A phenylalanine on a strand of the target anchors the starting pose: the binder hydrogen-bonds to its backbone and rests acidic side chains against it. The target is a putative ThiamineS protein from Desulfovibrionaceae, and the binder is a nanobody. Every structure and binding change described here is a computational prediction rather than an experimental observation.

Target sequence: MKIKVICFGHLGVYLSEGIFLEIPEGSSAGDLPACLGFEPEKVAMYFIGEARVEFDHPLTEGDVVKMFPPITGG

Starting nanobody: ELQLVESGGGLVQAGGSLTVSCAASGFTSGIEAMGWSRQAPGKERELVAMITRGGIKIYADTVEGRFTISRDNAKNTLYLQMNSLKPEDTAMYYCVAQRYRIPNIFRNDDNYWGQGTQVTVSG

Co-folded model of the target and the binder:
Amino acid sequence: MKIKVICFGHLGVYLSEGIFLEIPEGSSAGDLPACLGFEPEKVAMYFIGEARVEFDHPLTEGDVVKMFPPITGG
Amino acid sequence: ELQLVESGGGLVQAGGSLTVSCAASGFTSGIEAMGWSRQAPGKERELVAMITRGGIKIYADTVEGRFTISRDNAKNTLYLQMNSLKPEDTAMYYCVAQRYRIPNIFRNDDNYWGQGTQVTVSG
Repeated sequence: MKIKVICFGHLGVYLSEGIFLEIPEGSSAGDLPACLGFEPEKVAMYFIGEARVEFDHPLTEGDVVKMFPPITGG
Repeated sequence: ELQLVESGGGLVQAGGSLTVSCAASGFTSGIEAMGWSRQAPGKERELVAMITRGGIKIYADTVEGRFTISRDNAKNTLYLQMNSLKPEDTAMYYCVAQRYRIPNIFRNDDNYWGQGTQVTVSG
């Protein structure tokens, strides 16, 4: 299935438009960091649209997933 | 020791199709992804498509749905099938092999680059 991923903050090393991934059917939001080569612990929040989703949220064809890092406040 | 040789570039009409190939020879240990970058005159190099060692395919938004990356492991050959070509796809297309999966590190640091193959889309 095809989904779009947009990484923010220091996770965001892609173009501002995001990237498209072809991933196995049955994948969840929390599977995305490993697909891109980084640890899931580097993502604090996942969003689909304006809704926050949990790491085990199942993905569907055409989802646009935003991934945000933890805030390292001072 | 890793060498990348592109082929298959040429002149095509808008709406047409073209397949470019990248033959890899030599040692691939430590390579996490292979793919295609392109550079139009006066523009920065940009990601086109990547395929990771684990088989995940990654596409830039500008080519999604039109381009398909694939790999023949028996021949160490990477392919980019380009359909529905547009004049803005005109660029030098470079095969790239890299030690990192993150596409914005396609610069020539510790990556391997081919010499490029020109794709020109008219119309």

Numbering runs sequentially along each chain, not by an antibody scheme. That phenylalanine is target Phe20. In the binder's CDR2, Tyr59 and Lys57 pair backbone to backbone with target Phe20 and Glu22, while Ile56 and Ile58 meet nonpolar side chains. Binder framework residues Asp61 and Glu64 form salt bridges with target Lys4 and Lys2. Each design is made from, and compared with, the best so far, called the working design.

What does R101I do in CDR3?

Prediction: The modelled interface improves. Binder Arg101 hydrogen-bonds to the backbone of target Ala34 and lies against Gly37. Isoleucine gives up that bond but contacts target Leu36 as well as Gly37, and binder Pro103 also reaches Leu36. This patch seems to prefer nonpolar packing to a long, charged side chain. R101I enters the working design.

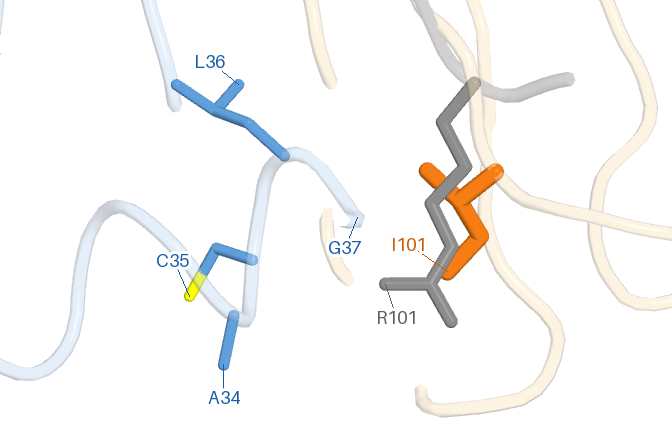
R101I beside target Ala34, Cys35, Leu36 and Gly37, with the old side chain gray, the new one orange and target residues blue. Here and below, any dashes link polar atoms that lie close in one sampled model; some don't hold up in repeat predictions, and the text doesn't count them.

How does a larger ring in CDR2, Y59W, fare?

Prediction: Predicted binding is essentially unchanged. Tryptophan keeps the backbone bond to target Phe20 and spreads over Lys2, Phe20, Leu21 and Glu22, while binder Lys57 loses its packing against that glutamate. The broader contact brings no net benefit, and the mutation is set aside.

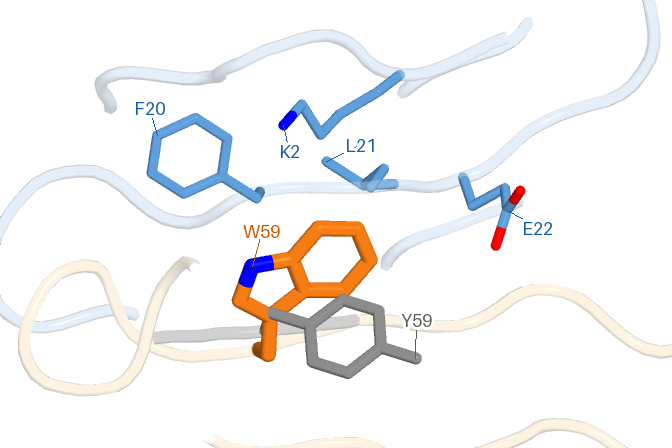
Y59W with target Lys2, Phe20, Leu21 and Glu22.

What happens with N104V in CDR3?

Prediction: The modelled interaction stays about as strong. Binder Asn104 hydrogen-bonds to the backbone of target Val13 and Tyr14, whereas valine only grazes His10, Leu11 and Tyr14. Packing shifts elsewhere, including new contacts from binder Ile102 to target Leu15 and Leu36, may compensate. The working design keeps asparagine.

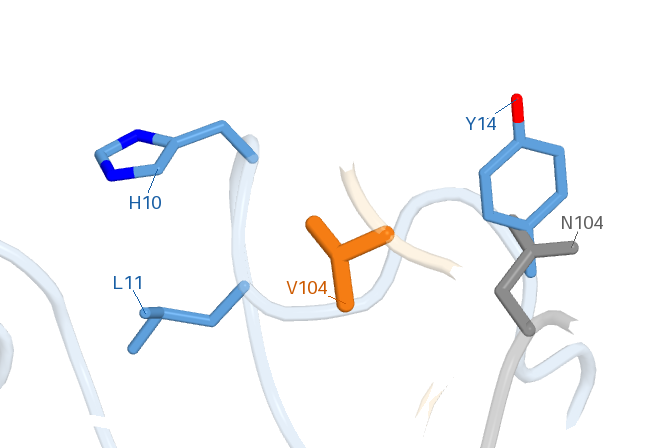
N104V near target His10, Leu11 and Tyr14, with the old binder laid onto the new pose.

What of two neighbouring mutations, I58Y+Y59F?

Prediction: This design is predicted to bind far worse. Binder Ile58 normally rests on target Ile19, beside the backbone bond from position 59 to target Phe20, but the variant cannot be placed reliably. Crowding along the paired strands is plausible, although this design alone cannot separate the mutations.

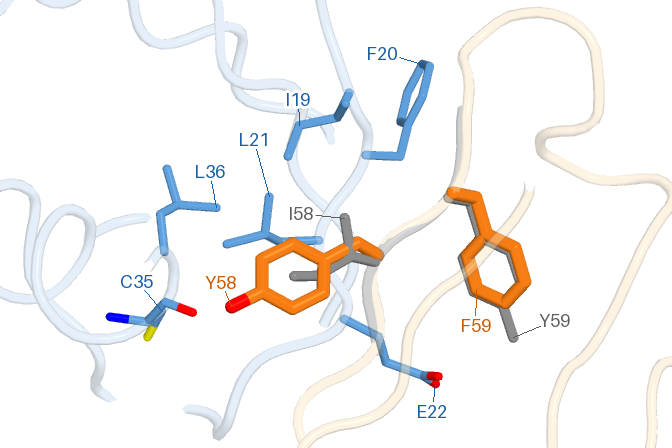
I58Y+Y59F laid onto the earlier pose, with target Ile19, Phe20, Leu21, Glu22, Cys35 and Leu36.

And I58W by itself?

Prediction: The modelled interface deteriorates sharply. Replacing the isoleucine that meets target Ile19 is enough to leave no dependable pose. Position 58 probably has too little room for an aromatic ring, which would also account for the preceding result.

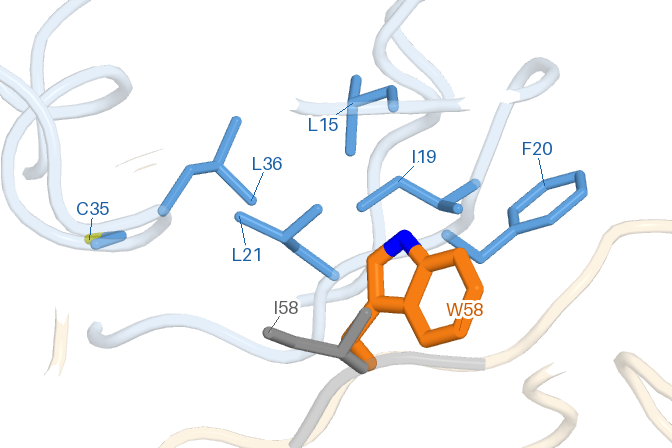
I58W laid onto the earlier pose, among target Leu15, Ile19, Phe20, Leu21, Cys35 and Leu36.

Where does G30S+I101R lead?

Prediction: Predicted binding is reduced. Binder position 30, in CDR1, makes no lasting target contact as either residue. The restored arginine loses isoleucine's packing against target Leu36 and Gly37 and finds no stable replacement. Given the first design, that reversal is the likelier cause.

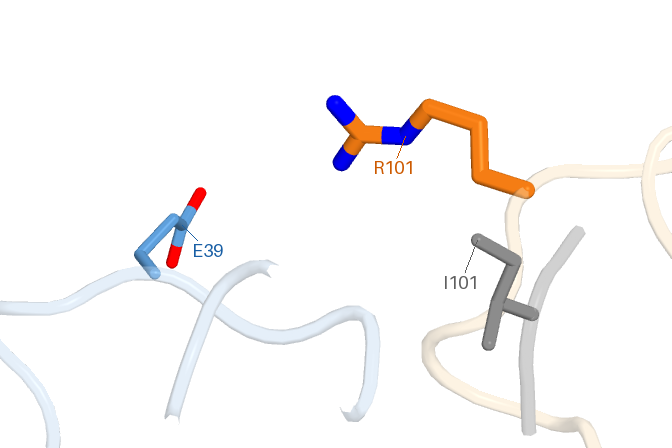
I101R with target Glu39, the old binder laid onto the new pose.

How does I58L+I101H compare?

Prediction: The modelled interaction gets weaker. Binder Leu58 still meets target Ile19 and also touches Leu21, while binder His101 retains target Gly37 but lets go of Leu36. The more polar ring, leucine's different branching, or both could be responsible. Both isoleucines stay.

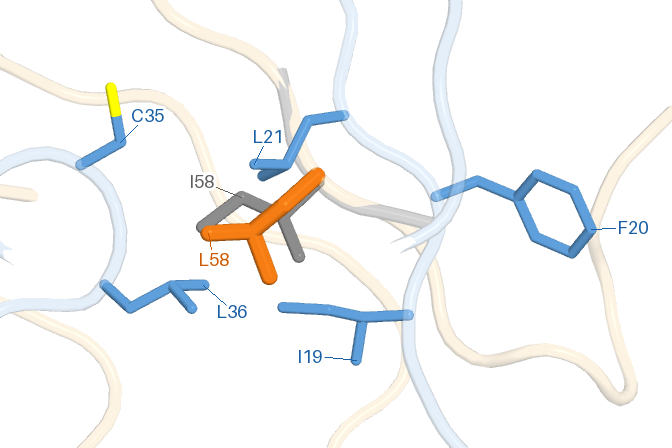
I58L among target Ile19, Phe20, Leu21, Cys35 and Leu36.

What if two charges arrive together, as I101R+N104D?

Prediction: The nanobody is predicted to bind worse. Binder Arg101 regains its bond to the backbone of target Ala34 at the expense of Leu36 contact, and binder Asp104 loses asparagine's bonds to target Val13 and Tyr14. New contacts from binder Pro103 and Phe106 to target Phe38 and Tyr14 apparently fail to cover the cost.

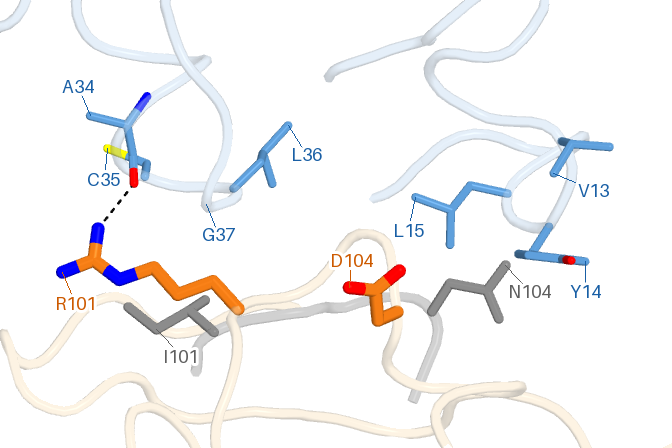
I101R+N104D with target Val13 to Leu15 and Ala34 to Gly37.

What do two valines, I101V+P103V, make of CDR3?

Prediction: The modelled interface holds about level. Binder Val101 keeps target Gly37 but loses Leu36; binder Val103 keeps target Leu36 but loses proline's contact with Leu15. Binder Arg107 meanwhile picks up target Val13. Small branched side chains appear tolerated, but this pair is not carried forward.

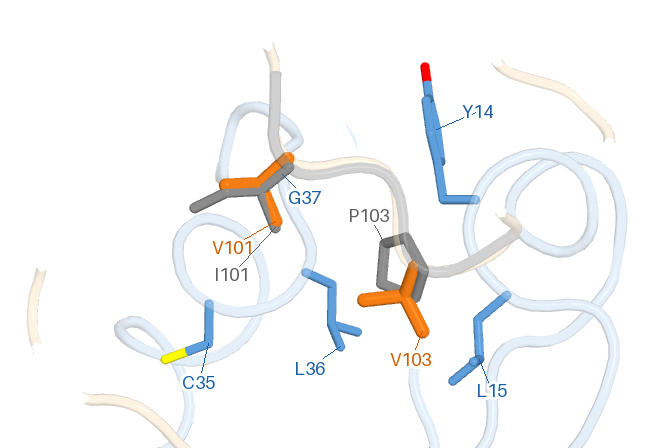
I101V+P103V with target Tyr14, Leu15, Cys35, Leu36 and Gly37.

How is a flexible, nonpolar side chain received, with N104M?

Prediction: There is no appreciable change in predicted binding. Asparagine's bonds to target Val13 and Tyr14 disappear, and methionine finds no steady partner. Binder Ile102 takes over from Pro103 against target Leu36. As with valine, this version of the loop seems able to adjust, and the working design stands.

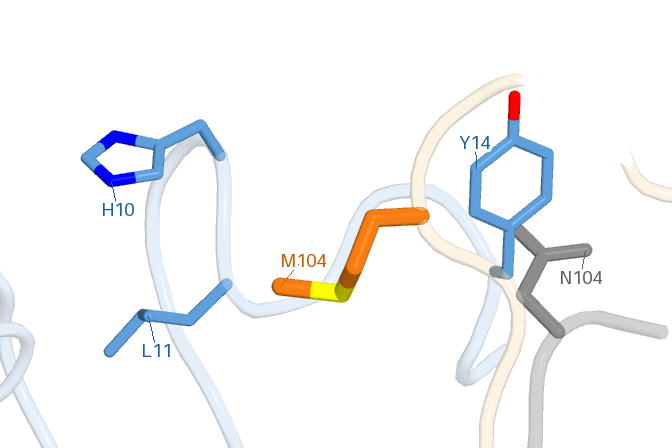
N104M near target His10, Leu11 and Tyr14, with the old binder laid onto the new pose.

What follows from trimming two isoleucines, I56T+I101V?

Prediction: The modelled interface deteriorates. Binder Ile56 sits against target Ile23, Pro24 and Cys35, whereas the smaller, more polar threonine only brushes Glu22 and Cys35. Binder Val101 holds target Leu36 and Gly37, though binder Pro103 slips off Leu36. Lost packing at position 56 is a likely cause, but it is not tested alone.

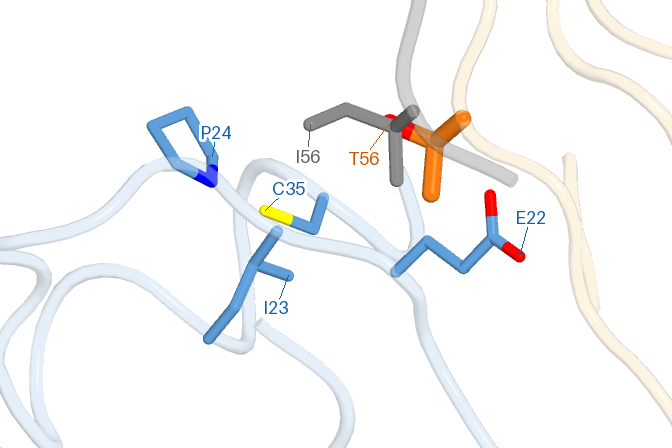
I56T beside target Glu22, Ile23, Pro24 and Cys35.

What does exchanging a ring for a charge, Y59R, bring?

Prediction: Predicted binding is greatly reduced. Binder Tyr59 bonds to target Phe20 through its backbone, which arginine could do in principle, yet no trustworthy pose emerges. Perhaps the ring supports the strand's geometry, or a positive charge is unwelcome near target Lys2.

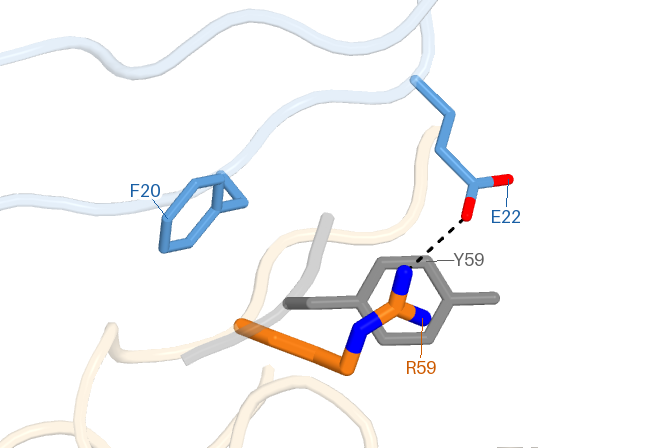
Y59R with target Phe20 and Glu22.

And an acid in CDR3, I102D?

Prediction: The modelled interaction gets stronger. Binder Ile102 has no persistent target contact, and aspartate only skims target Leu36, while binder Asn104 gains a hydrogen bond to the backbone of target Tyr14. Direct contact explains little; aspartate may suit an exposed position or favor a useful loop shape. I102D joins R101I in the working design.

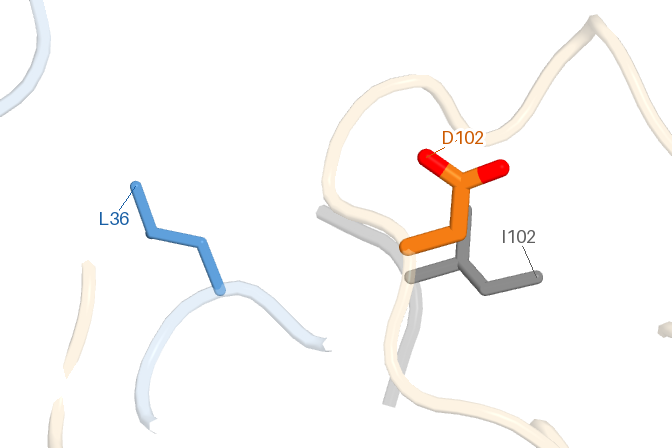
I102D beside target Leu36.

Does branching matter when size stays the same, as in I56L+I58L?

Prediction: The variant is predicted to bind much worse. Binder Ile56 covers target Ile23, Pro24 and Cys35, and binder Ile58 covers target Ile19 and Leu21; with two leucines the pose becomes uncertain. Isoleucine branches next to the backbone and favors extended strands, so shape probably matters here, though neither mutation can be singled out.

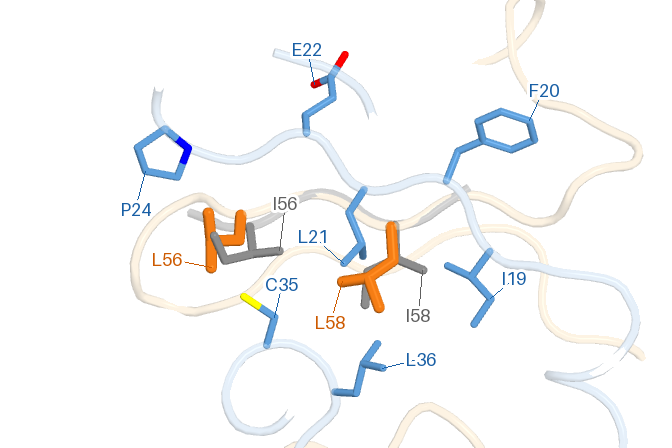
I56L+I58L with target Ile19 to Glu22, Pro24, Cys35 and Leu36.

What comes of pairing Y59F+P103V?

Prediction: Predicted binding is improved. Binder Phe59 preserves tyrosine's backbone bond to target Phe20 and its contact with Glu22. Binder Val103 keeps target Leu15 and Leu36, adds Phe38, and forms a backbone hydrogen bond with Leu36. Unlike proline, valine has a backbone NH to donate, a plausible advantage, although the earlier Val103 design showed no such bond and neither mutation is isolated. Binder Asn104 switches its hydrogen bond from target Tyr14 to Leu11, and binder Phe106 settles against that tyrosine. Both mutations are carried forward.

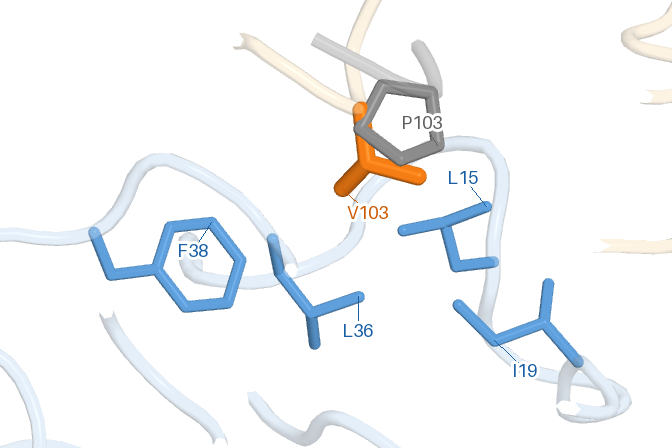
P103V with target Leu15, Ile19, Leu36 and Phe38.

What is the effect of I105F, further along CDR3?

Prediction: The modelled interaction weakens. Neither side chain holds a contact with the target, so the effect looks indirect. Binder Asn104 gains contact with target Leu15, but binder Val103 leaves target Phe38 and binder Arg107 loses its bond to the backbone of target His10. The ring may reshape the loop.

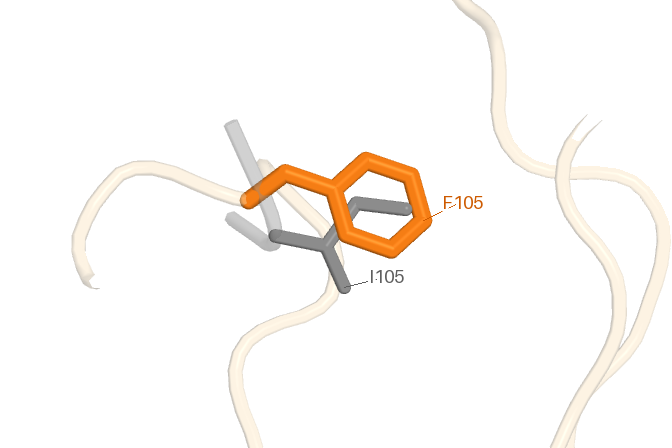
I105F, with no target residue close enough to be drawn.

How does N104M behave in the present loop?

Prediction: This time the design is predicted to bind worse. Methionine trades asparagine's bond to the backbone of target Leu11 for contact with Val13. Binder Ile101, Val103 and Arg107 also lose target Leu36, Phe38 and His10, respectively. The same mutation was neutral earlier, suggesting that asparagine's value depends on its neighbours.

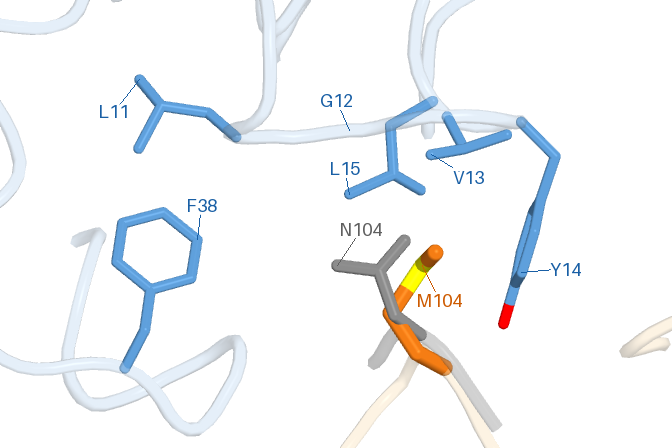
N104M with target Leu11 to Leu15 and Phe38.

What about I101A?

Prediction: The modelled interface deteriorates severely. Binder Ile101 spans target Leu36 and Gly37, while alanine scarcely reaches Gly37. A lone methyl group is apparently too small to cover this patch, so isoleucine remains.

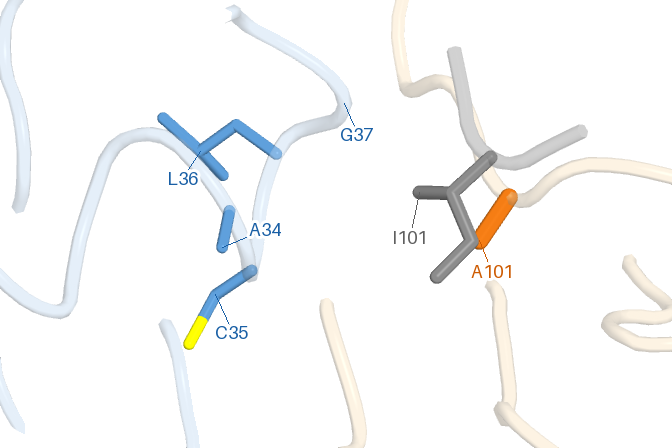
I101A beside target Ala34, Cys35, Leu36 and Gly37.

What happens when an amide becomes an acid, with N104D?

Prediction: Predicted binding is reduced. Aspartate touches target Val13 but loses the bond to Leu11, and the binder's Ile101, Val103 and Arg107 shed the same contacts as with methionine. Aspartate resembles asparagine in shape but lacks its side-chain hydrogen-bond donor, which this loop may need. The mutation is not kept.

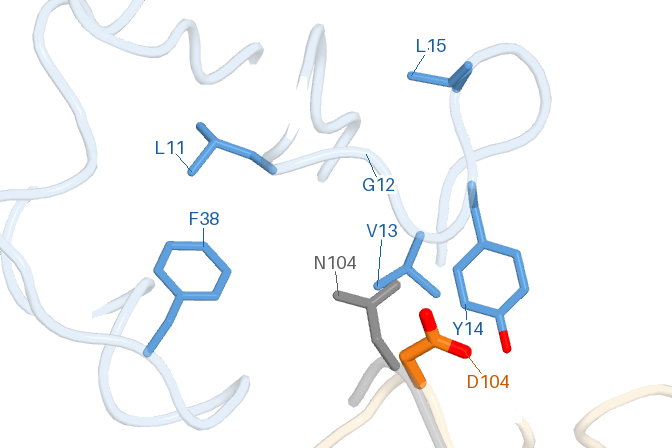
N104D with target Leu11 to Leu15 and Phe38.

The best design overall is Y59F+R101I+I102D+P103V. It is predicted to bind far better than the start, with a confidently modelled interface.

Final nanobody: ELQLVESGGGLVQAGGSLTVSCAASGFTSGIEAMGWSRQAPGKERELVAMITRGGIKIFADTVEGRFTISRDNAKNTLYLQMNSLKPEDTAMYYCVAQRYIDVNIFRNDDNYWGQGTQVTVSG

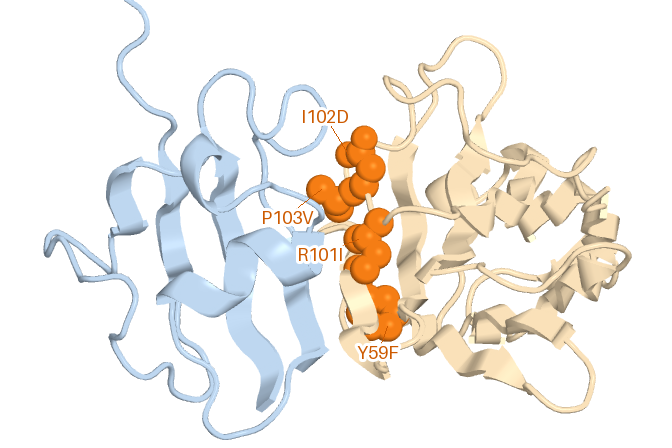
The whole final complex, with the target pale blue, the binder pale orange and the side chains that differ from the start as orange spheres.

So what does this target want from a binder? The predictions favor a CDR2 that pairs its backbone with target Phe20 and Glu22, with isoleucines at binder positions 56 and 58 and an aromatic residue at 59. Binder Asp61 and Glu64, never varied here, complement target Lys4 and Lys2.

In CDR3, they favor a branched, nonpolar residue at 101 against target Leu36 and Gly37, and aspartate over isoleucine at 102. In that setting, alongside Phe59, binder Val103 offers both packing and a backbone bond, and Asn104 bonds to the backbone of target Leu11.

They disfavor binders with large rings at 58, leucines at both 56 and 58, arginine at 59, arginine or alanine at 101, or phenylalanine at 105, and probably threonine at 56. In the final loop, methionine or aspartate at 104 also lowers predicted binding, so a mutation tolerated in one design needs checking again once its neighbours change.